Interviewer: The target is UPF0342 protein F8154_03390 from Eubacteriales: MNPYDYAHQLARALKNSEEYKNYKQLEEKINGNPEIKNTMNDFRRRQFEVQSAQMMGKTVEEEKITKLQELHNILMKDRIISEFMESEFRLTQMMSDIYKILGEALELDFSFGQD

The starting nanobody, numbered sequentially rather than by an antibody scheme, is: QVQLVESGGGLVQPGGSLRLSCVASGFVFFLGFGFVEGWFRQAPGKEREGLSRIQVGRVTFTSYSDSVKGRFTISRDNAKNTVYLQMNSLKPEDTAVYYCARPGSSYYFPNEYKYWGQGTQVTVSS

Structure prediction before any mutation:
């Protein structure tokens, strides 16, 4: 069996994993709730704006940083959002472990969501 | 480790165009944020300047510094793991070494650029 056949088998195993299934179920709940979805999108947009301003050497008003922290705290109080973020972390960790296995086996430097 | 390699620099006349490429070996992908890269430049005797940032996930965001907005366009080809900077209407003050960079794996606030290329020289001169 060639490497591409095994890659397809891995993809199927990943899609059947609890980590992936849990992530997708929670993602569907979020997408089915416009209020939650819009709040999360607003947070990500604001986060991008602050990070871009910082990258470009612009002074970011303390109010914008405080607002971003407030939005994060609000999101984490929501049970569905907090479970979704944990599911993202778990799936990211599984992917990181897979890339680490490949990198060690091939003596190549792979990374996924890690320093 | 993640390695970034810039290419496409060179000598060009004012008003000209160049397209820079940044190819990565390895992946840094943040579930929820997608791929995040930025372009920077540094002219002799000056501090490194952030020019443009791209985040490609469920939604794509781009941003540009005032000095390049309207003239430069950032884009990404995910299949090739390559980030581009299309530079139009080049001016002598655009002369610098150009770098691409990727943030580290801080899930919450991925705002620190950890991985840098060695740079490509762009010279705009008549």
């Amino acid at each position: 069996m060639n490497p591409y056949d095994y890659a397809h088998q891995l993809a199927r195993a990943l899609k059947n994993s609890e980590e992936y299934k849990n992530y997708k179920q929670l993602e569907e709940k979020i997408n089915g709730n416009p209020e939650i979805k819009n709040t999360m999108n607003d947070f990500r947009r604001r986060q991008f704006e602050v990070q871009s301003a910082q990258m470009m050497g612009k002074t970011v008003e303390e109010e914008k940083i405080t607002k971003l922290q407030e939005l994060h705290n609000i999101l984490m109080k929501d049970r569905i959002i907090s479970e979704f973020m944990e599911s993202e972390f778990r799936l990211t960790q599984m992917m990181s472990d897979i890339y680490k296995i490949l990198g060690e086996a091939l003596e190549l430097d792979f990374s996924f969501g890690q320093d | 480790q993640v390695q970034l390699v810039e290419s496409g620099g060179g000598l060009v006349q004012p008003g000209g165009s160049l397209r820079l490429s940044c190819v990565a070996s390895g992946f840094v992908f943040f579930l929820g944020f997608g791929f995040v890269e930025g372009w920077f430049r540094q002219a002799p005797g000056k501090e490194r300047e952030g020019l443009s940032r791209i985040q490609v996930g469920r939604v794509t965001f781009t941003s540009y510094s005032d000095s390049v907005k309207g003239r430069f366009t950032i884009s990404r080809d995910n299949a090739k793991n390559t980030v581009y900077l299309q530079m139009n209407s080049l001016k002598p003050e655009d002369t610098a070494v150009y770098y691409c960079a990727r943030p580290g794996s801080s899930y919450y606030f991925p705002n620190e650029y950890k991985y840098w290329g060695q740079g490509t020289q762009v010279t705009v001169s008549s």

Designer: All structures and binding effects here come from computation, not measurement.

Interviewer: What do Tyr108Asp and Lys114Arg do in the binder's CDR3?

Designer: Predicted affinity falls. In the parent, Tyr108 rests against target His72 and Lys114 forms a salt bridge with target Asp115. The variant cannot be placed reliably, so losing the aromatic ring is only a possible cause.

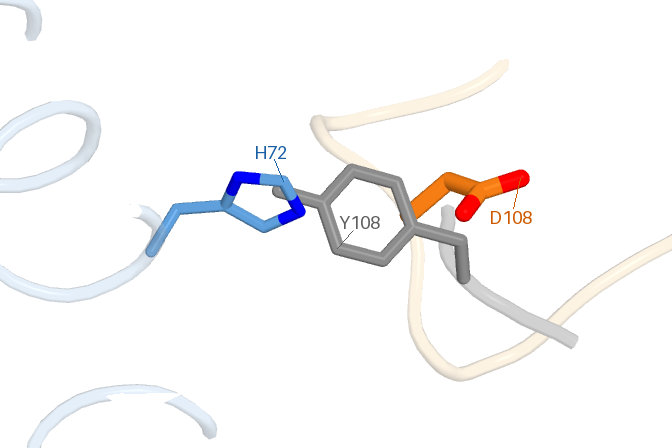
Tyr108Asp beside target His72, with the old side chain gray, the new one orange and the target blue. Throughout, dashed lines are the polar contacts of just the one model drawn; the discussion ignores those that don't recur across predictions.

Interviewer: And Ser106Asn with Pro110Ser, in the same loop?

Designer: Predicted affinity is essentially unchanged, so the parent stays. Neither residue at binder position 106 holds a steady contact. Ser110 only grazes target Gln51, where proline packed, but a new hydrogen bond from binder Asn111 to that residue's backbone may compensate.

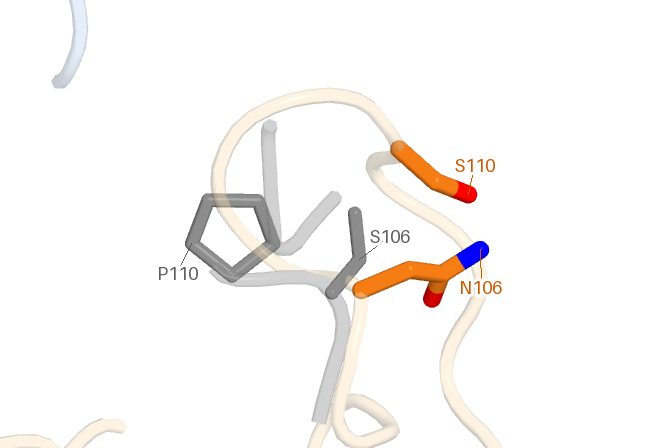
Pro110Ser and Ser106Asn, with the parent laid onto the new pose.

Interviewer: What about Gly26Phe in CDR1?

Designer: It brings a predicted gain and becomes the parent. The contacts don't explain why: glycine brushes target Asp109, and phenylalanine merely brushes target Ser111. Elsewhere, target Asp115 gains packing from binder Lys114 but loses hydrogen bonding to binder Ser105.

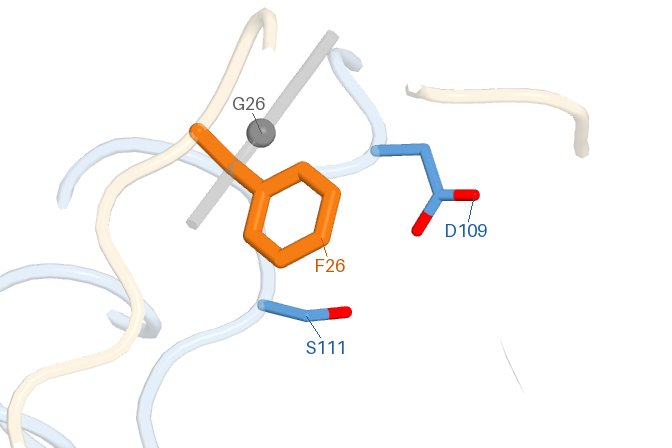
Gly26Phe with target Asp109 and Ser111.

Interviewer: How does Leu31Val in CDR1 fare with Gln55Gly and Val59Thr in CDR2?

Designer: That is a predicted loss. Valine keeps contact with target Glu88 but trades Leu91 for Thr92, while glycine gives up Gln55's packing against target Phe48. Binder position 59 hardly reaches the target either way. The smaller side chains may cover these helices less well.

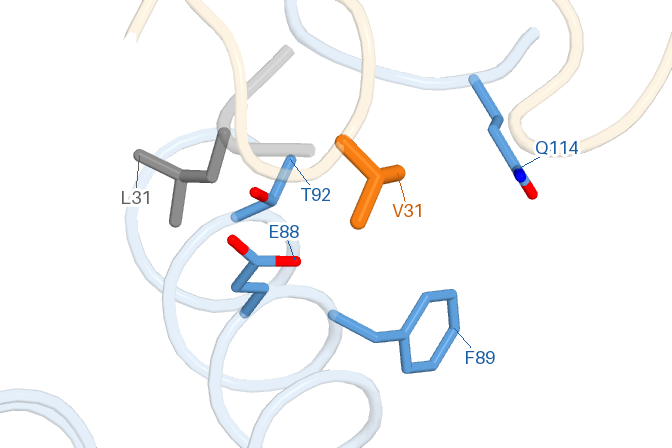
Leu31Val with target Glu88, Phe89 and Thr92, the parent laid onto the new pose.

Interviewer: And Phe27Asp with Leu31Thr, both in CDR1?

Designer: Predicted affinity falls. Aspartate loses Phe27's light contacts, and threonine only skims target Thr92, whereas leucine lay against target Glu88 and Leu91. Binder Lys114 also loses its salt bridge. This stretch seems to prefer hydrophobic side chains, though the trial cannot separate the mutations.

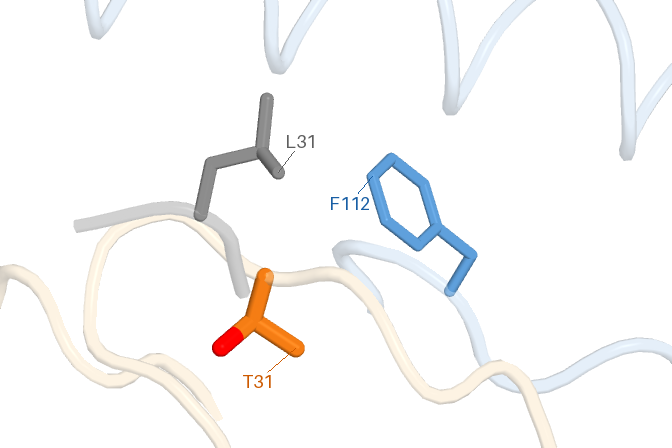
Leu31Thr with target Phe112, the parent laid onto the new pose.

Interviewer: What comes of Ile54Leu in CDR2 plus Tyr115Lys in CDR3?

Designer: A predicted loss. Binder position 54 stays at the fringe of target Phe48. Lys115 settles against target Asp115, but binder Lys114 stops packing there. The added positive charge looks complementary, yet may simply compete with its neighbour.

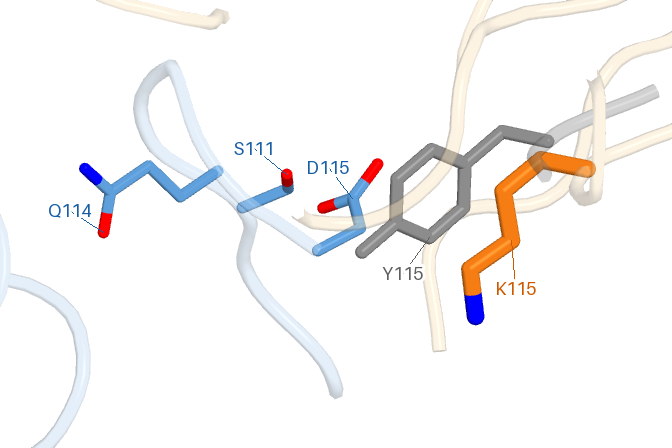
Tyr115Lys with target Ser111, Gln114 and Asp115.

Interviewer: What does Phe61Val do alone, in CDR2?

Designer: Predicted affinity falls sharply. The parent's ring lies across target Arg44, Arg45 and Phe48, and the variant has no dependable pose. Valine probably lacks the reach and flat face that suit arginine and aromatic neighbours.

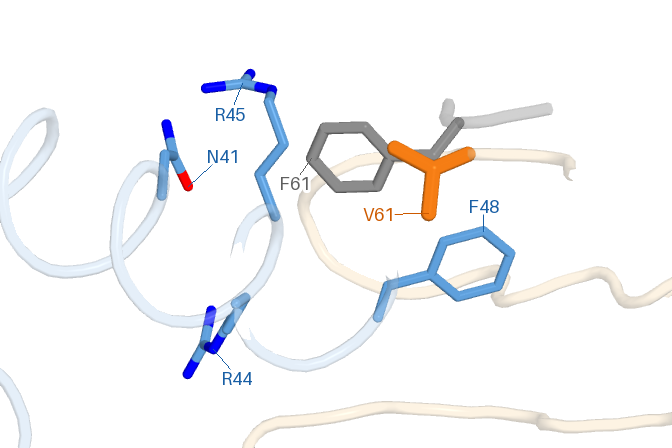
Phe61Val with target Arg44, Arg45 and Phe48.

Interviewer: And Gly32Leu, Arg58Ile and Tyr113Gly, one in each CDR?

Designer: The predicted loss is large, and the placement uncertain. In the parent, Gly32's backbone hydrogen-bonds to target Arg44, and Tyr113 covers target Met55. Arg58 forms a salt bridge with target Glu88 and a hydrogen bond with target Tyr23, which isoleucine's side chain cannot do. Any of these mutations could contribute.

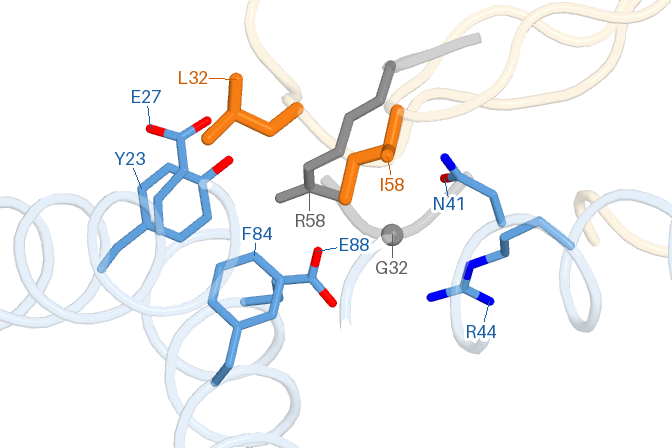
Arg58Ile and Gly32Leu with target Tyr23, Arg44, Phe84 and Glu88, the variant laid onto the parent's pose.

Interviewer: What about Gln55Pro in CDR2, with Ser105Asp and Asn111Asp in CDR3?

Designer: Predicted affinity falls steeply, again without a trustworthy pose. The parent's Gln55 leans on target Phe48, Ser105 hydrogen-bonds to the backbone of target Gly113 and Gln114, and Asn111 grazes target Gln51. Proline might distort CDR2, or Asp105 might be repelled by the target's acidic tail.

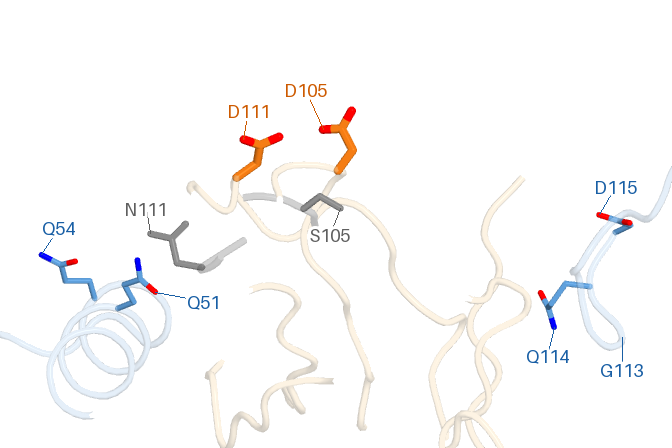
Ser105Asp and Asn111Asp with target Gln51, Gly113, Gln114 and Asp115.

Interviewer: How do Phe30His and Leu31Ile in CDR1 fare with Tyr107His in CDR3?

Designer: Predicted affinity rises, and all three carry forward. Ile31 keeps leucine's contacts with target Glu88 and Leu91, adds Tyr23, Thr92 and Phe112, and hydrogen-bonds to Thr92 through its own backbone. Binder position 30 moves from target Gly113 to Thr92, while position 107 loses contact with target Met85. A snugger CDR1 is a plausible reason, but no mutation earns the credit alone.

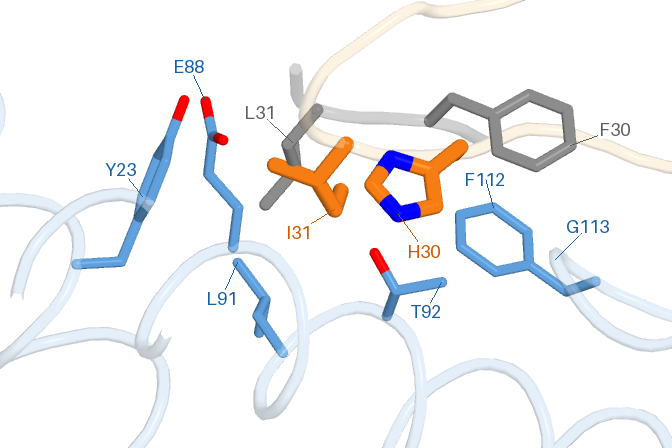
Leu31Ile and Phe30His with target Tyr23, Glu88, Leu91 and Thr92.

Interviewer: And Val28Thr in CDR1 with Phe61Tyr in CDR2?

Designer: The pair gives a predicted gain and forms the new parent. Thr28 makes no lasting contact, where valine made only faint ones. Tyr61 keeps a ring against target Arg45 and Phe48, though no longer Arg44. Farther away, binder Tyr108 gains packing with target Met76 and a hydrogen bond to target Glu86, so the benefit may be indirect.

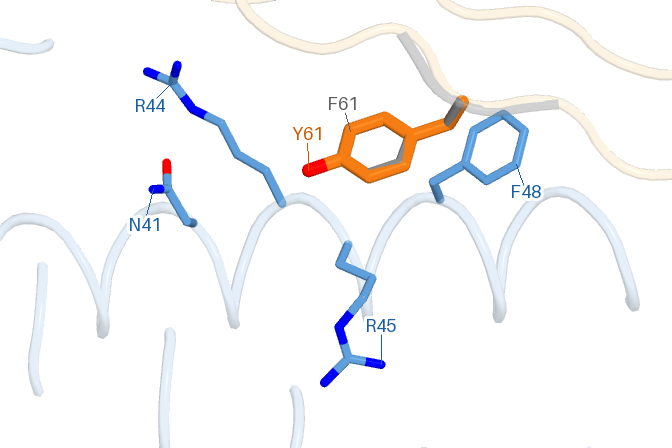
Phe61Tyr with target Arg44, Arg45 and Phe48.

Interviewer: What happens with Tyr108Thr in CDR3?

Designer: There is a large predicted loss. Tyrosine lies against target Met76 and Met85 and hydrogen-bonds to Glu86; threonine instead makes a backbone hydrogen bond to target Gln51. Binder Phe109 also leaves target Phe43 and His72. The tyrosine ring, well suited to methionine neighbours, probably helps seat the loop.

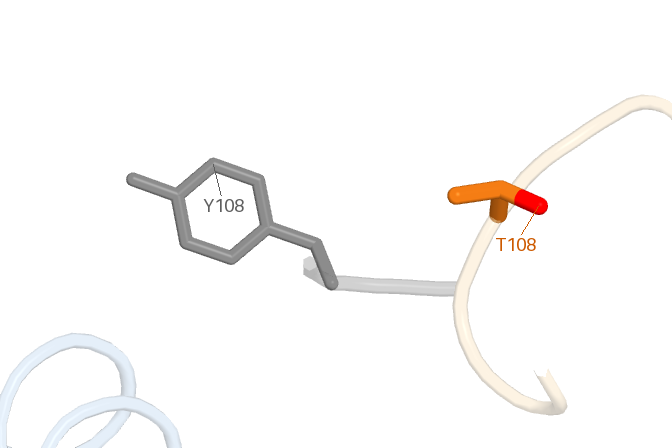
Tyr108Thr, with the parent laid onto the new pose.

Interviewer: And Ile31Val in CDR1?

Designer: Predicted affinity falls. Valine retains the same partners, target Tyr23, Glu88, Leu91 and Thr92, so these contacts alone don't explain it. Being a carbon shorter, it may fill the site less fully. Binder His107 and Tyr108 also lose their hydrogen bonds to target Glu86.

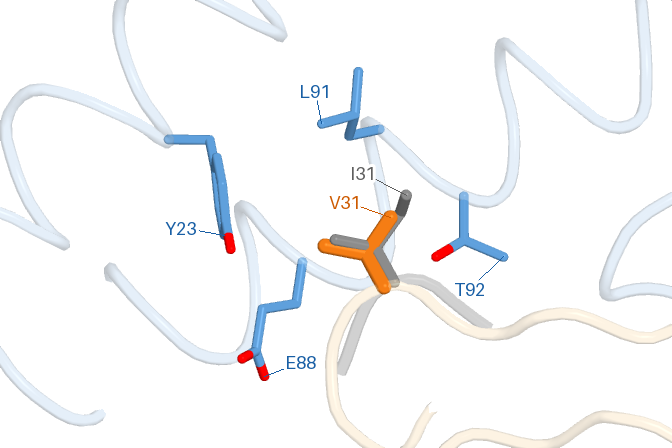
Ile31Val with target Tyr23, Glu88, Leu91 and Thr92.

Interviewer: What about Gly32Asp in CDR1, with Phe109Met and Pro110Gln in CDR3?

Designer: They bring a large predicted loss, and the binder shifts. Asp32 loses glycine's backbone hydrogen bond to target Arg44 and sits near target Glu88, a like charge. Phe109 nestled among target Phe43, Gln47, His72 and Met85, whereas methionine only skims target Ile65, Leu68 and Gln69. Gln110 keeps the backbone hydrogen bond to target Gln51 but not the packing. Repulsion and lost packing could both matter.

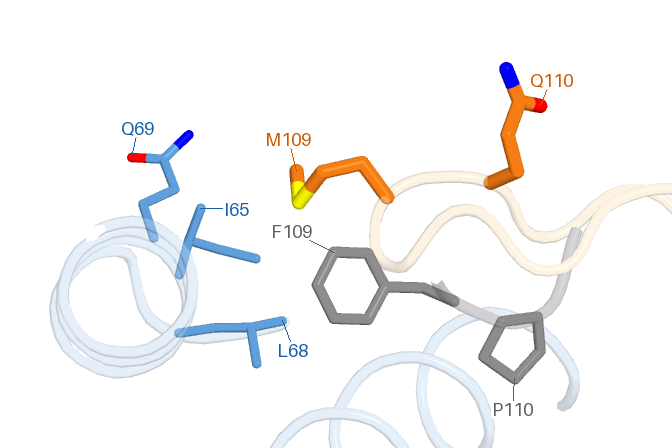
Phe109Met and Pro110Gln with target Ile65, Leu68 and Gln69, the parent laid onto the new pose.

Interviewer: And Arg53Leu in CDR2?

Designer: Predicted affinity falls a long way. Leucine still meets target Phe48, Ser52 and Met55, but loses arginine's packing and hydrogen bond with Gln51. The pose moves, and binder His30 and Ile31 lose contacts with target Thr92. Arginine's length and polar tip may therefore help orient the whole binder.

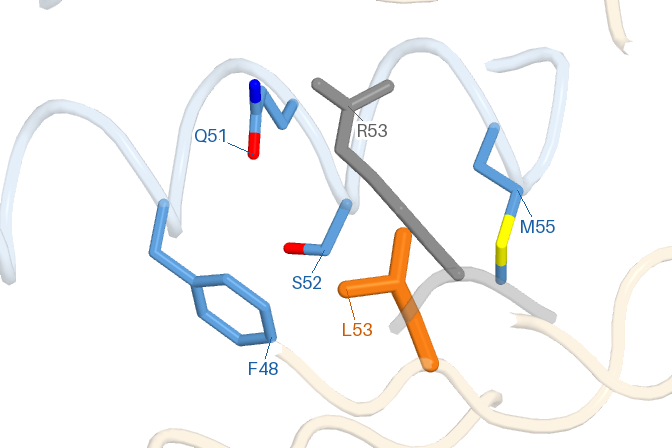
Arg53Leu with target Phe48, Gln51, Ser52 and Met55.

Interviewer: Which design comes out best overall?

Designer: The one carrying Gly26Phe, Val28Thr, Phe30His, Leu31Ile, Phe61Tyr and Tyr107His. It shows a large predicted gain over the start, with a confidently modelled interface: QVQLVESGGGLVQPGGSLRLSCVASFFTFHIGFGFVEGWFRQAPGKEREGLSRIQVGRVTYTSYSDSVKGRFTISRDNAKNTVYLQMNSLKPEDTAVYYCARPGSSHYFPNEYKYWGQGTQVTVSS

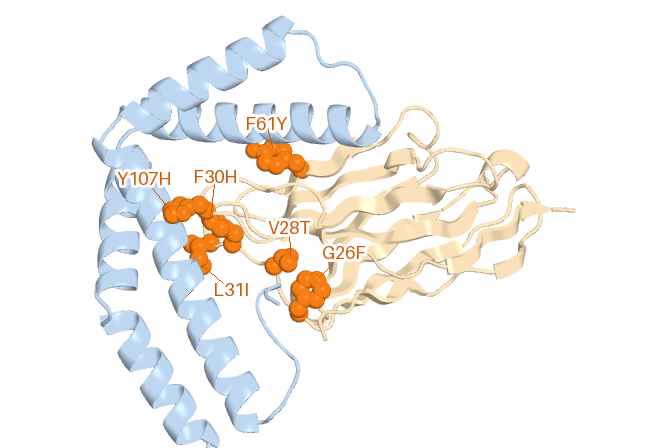
The whole complex, with the target pale blue, the binder pale orange and the mutated side chains as orange spheres.

Interviewer: So what does this target want from a binder?

Designer: The predictions favor aromatic rings against its helices: binder position 61 on target Arg45 and Phe48, Tyr108 on target Met76 and Met85, and, less certainly, Phe109 by target Phe43 and His72. They prefer isoleucine to valine at binder position 31, beside target Leu91 and Thr92, and arginine to leucine at 53, where it hydrogen-bonds to target Gln51. Binder Phe26 is favored over glycine for unclear reasons.

Combined mutations also suggest keeping binder Gly32 by target Arg44, and binder Arg58 paired with target Glu88. The predictions argue against shrinking the packing side chains, removing those arginines' polar tips and, more tentatively, placing a negative charge near target Glu88.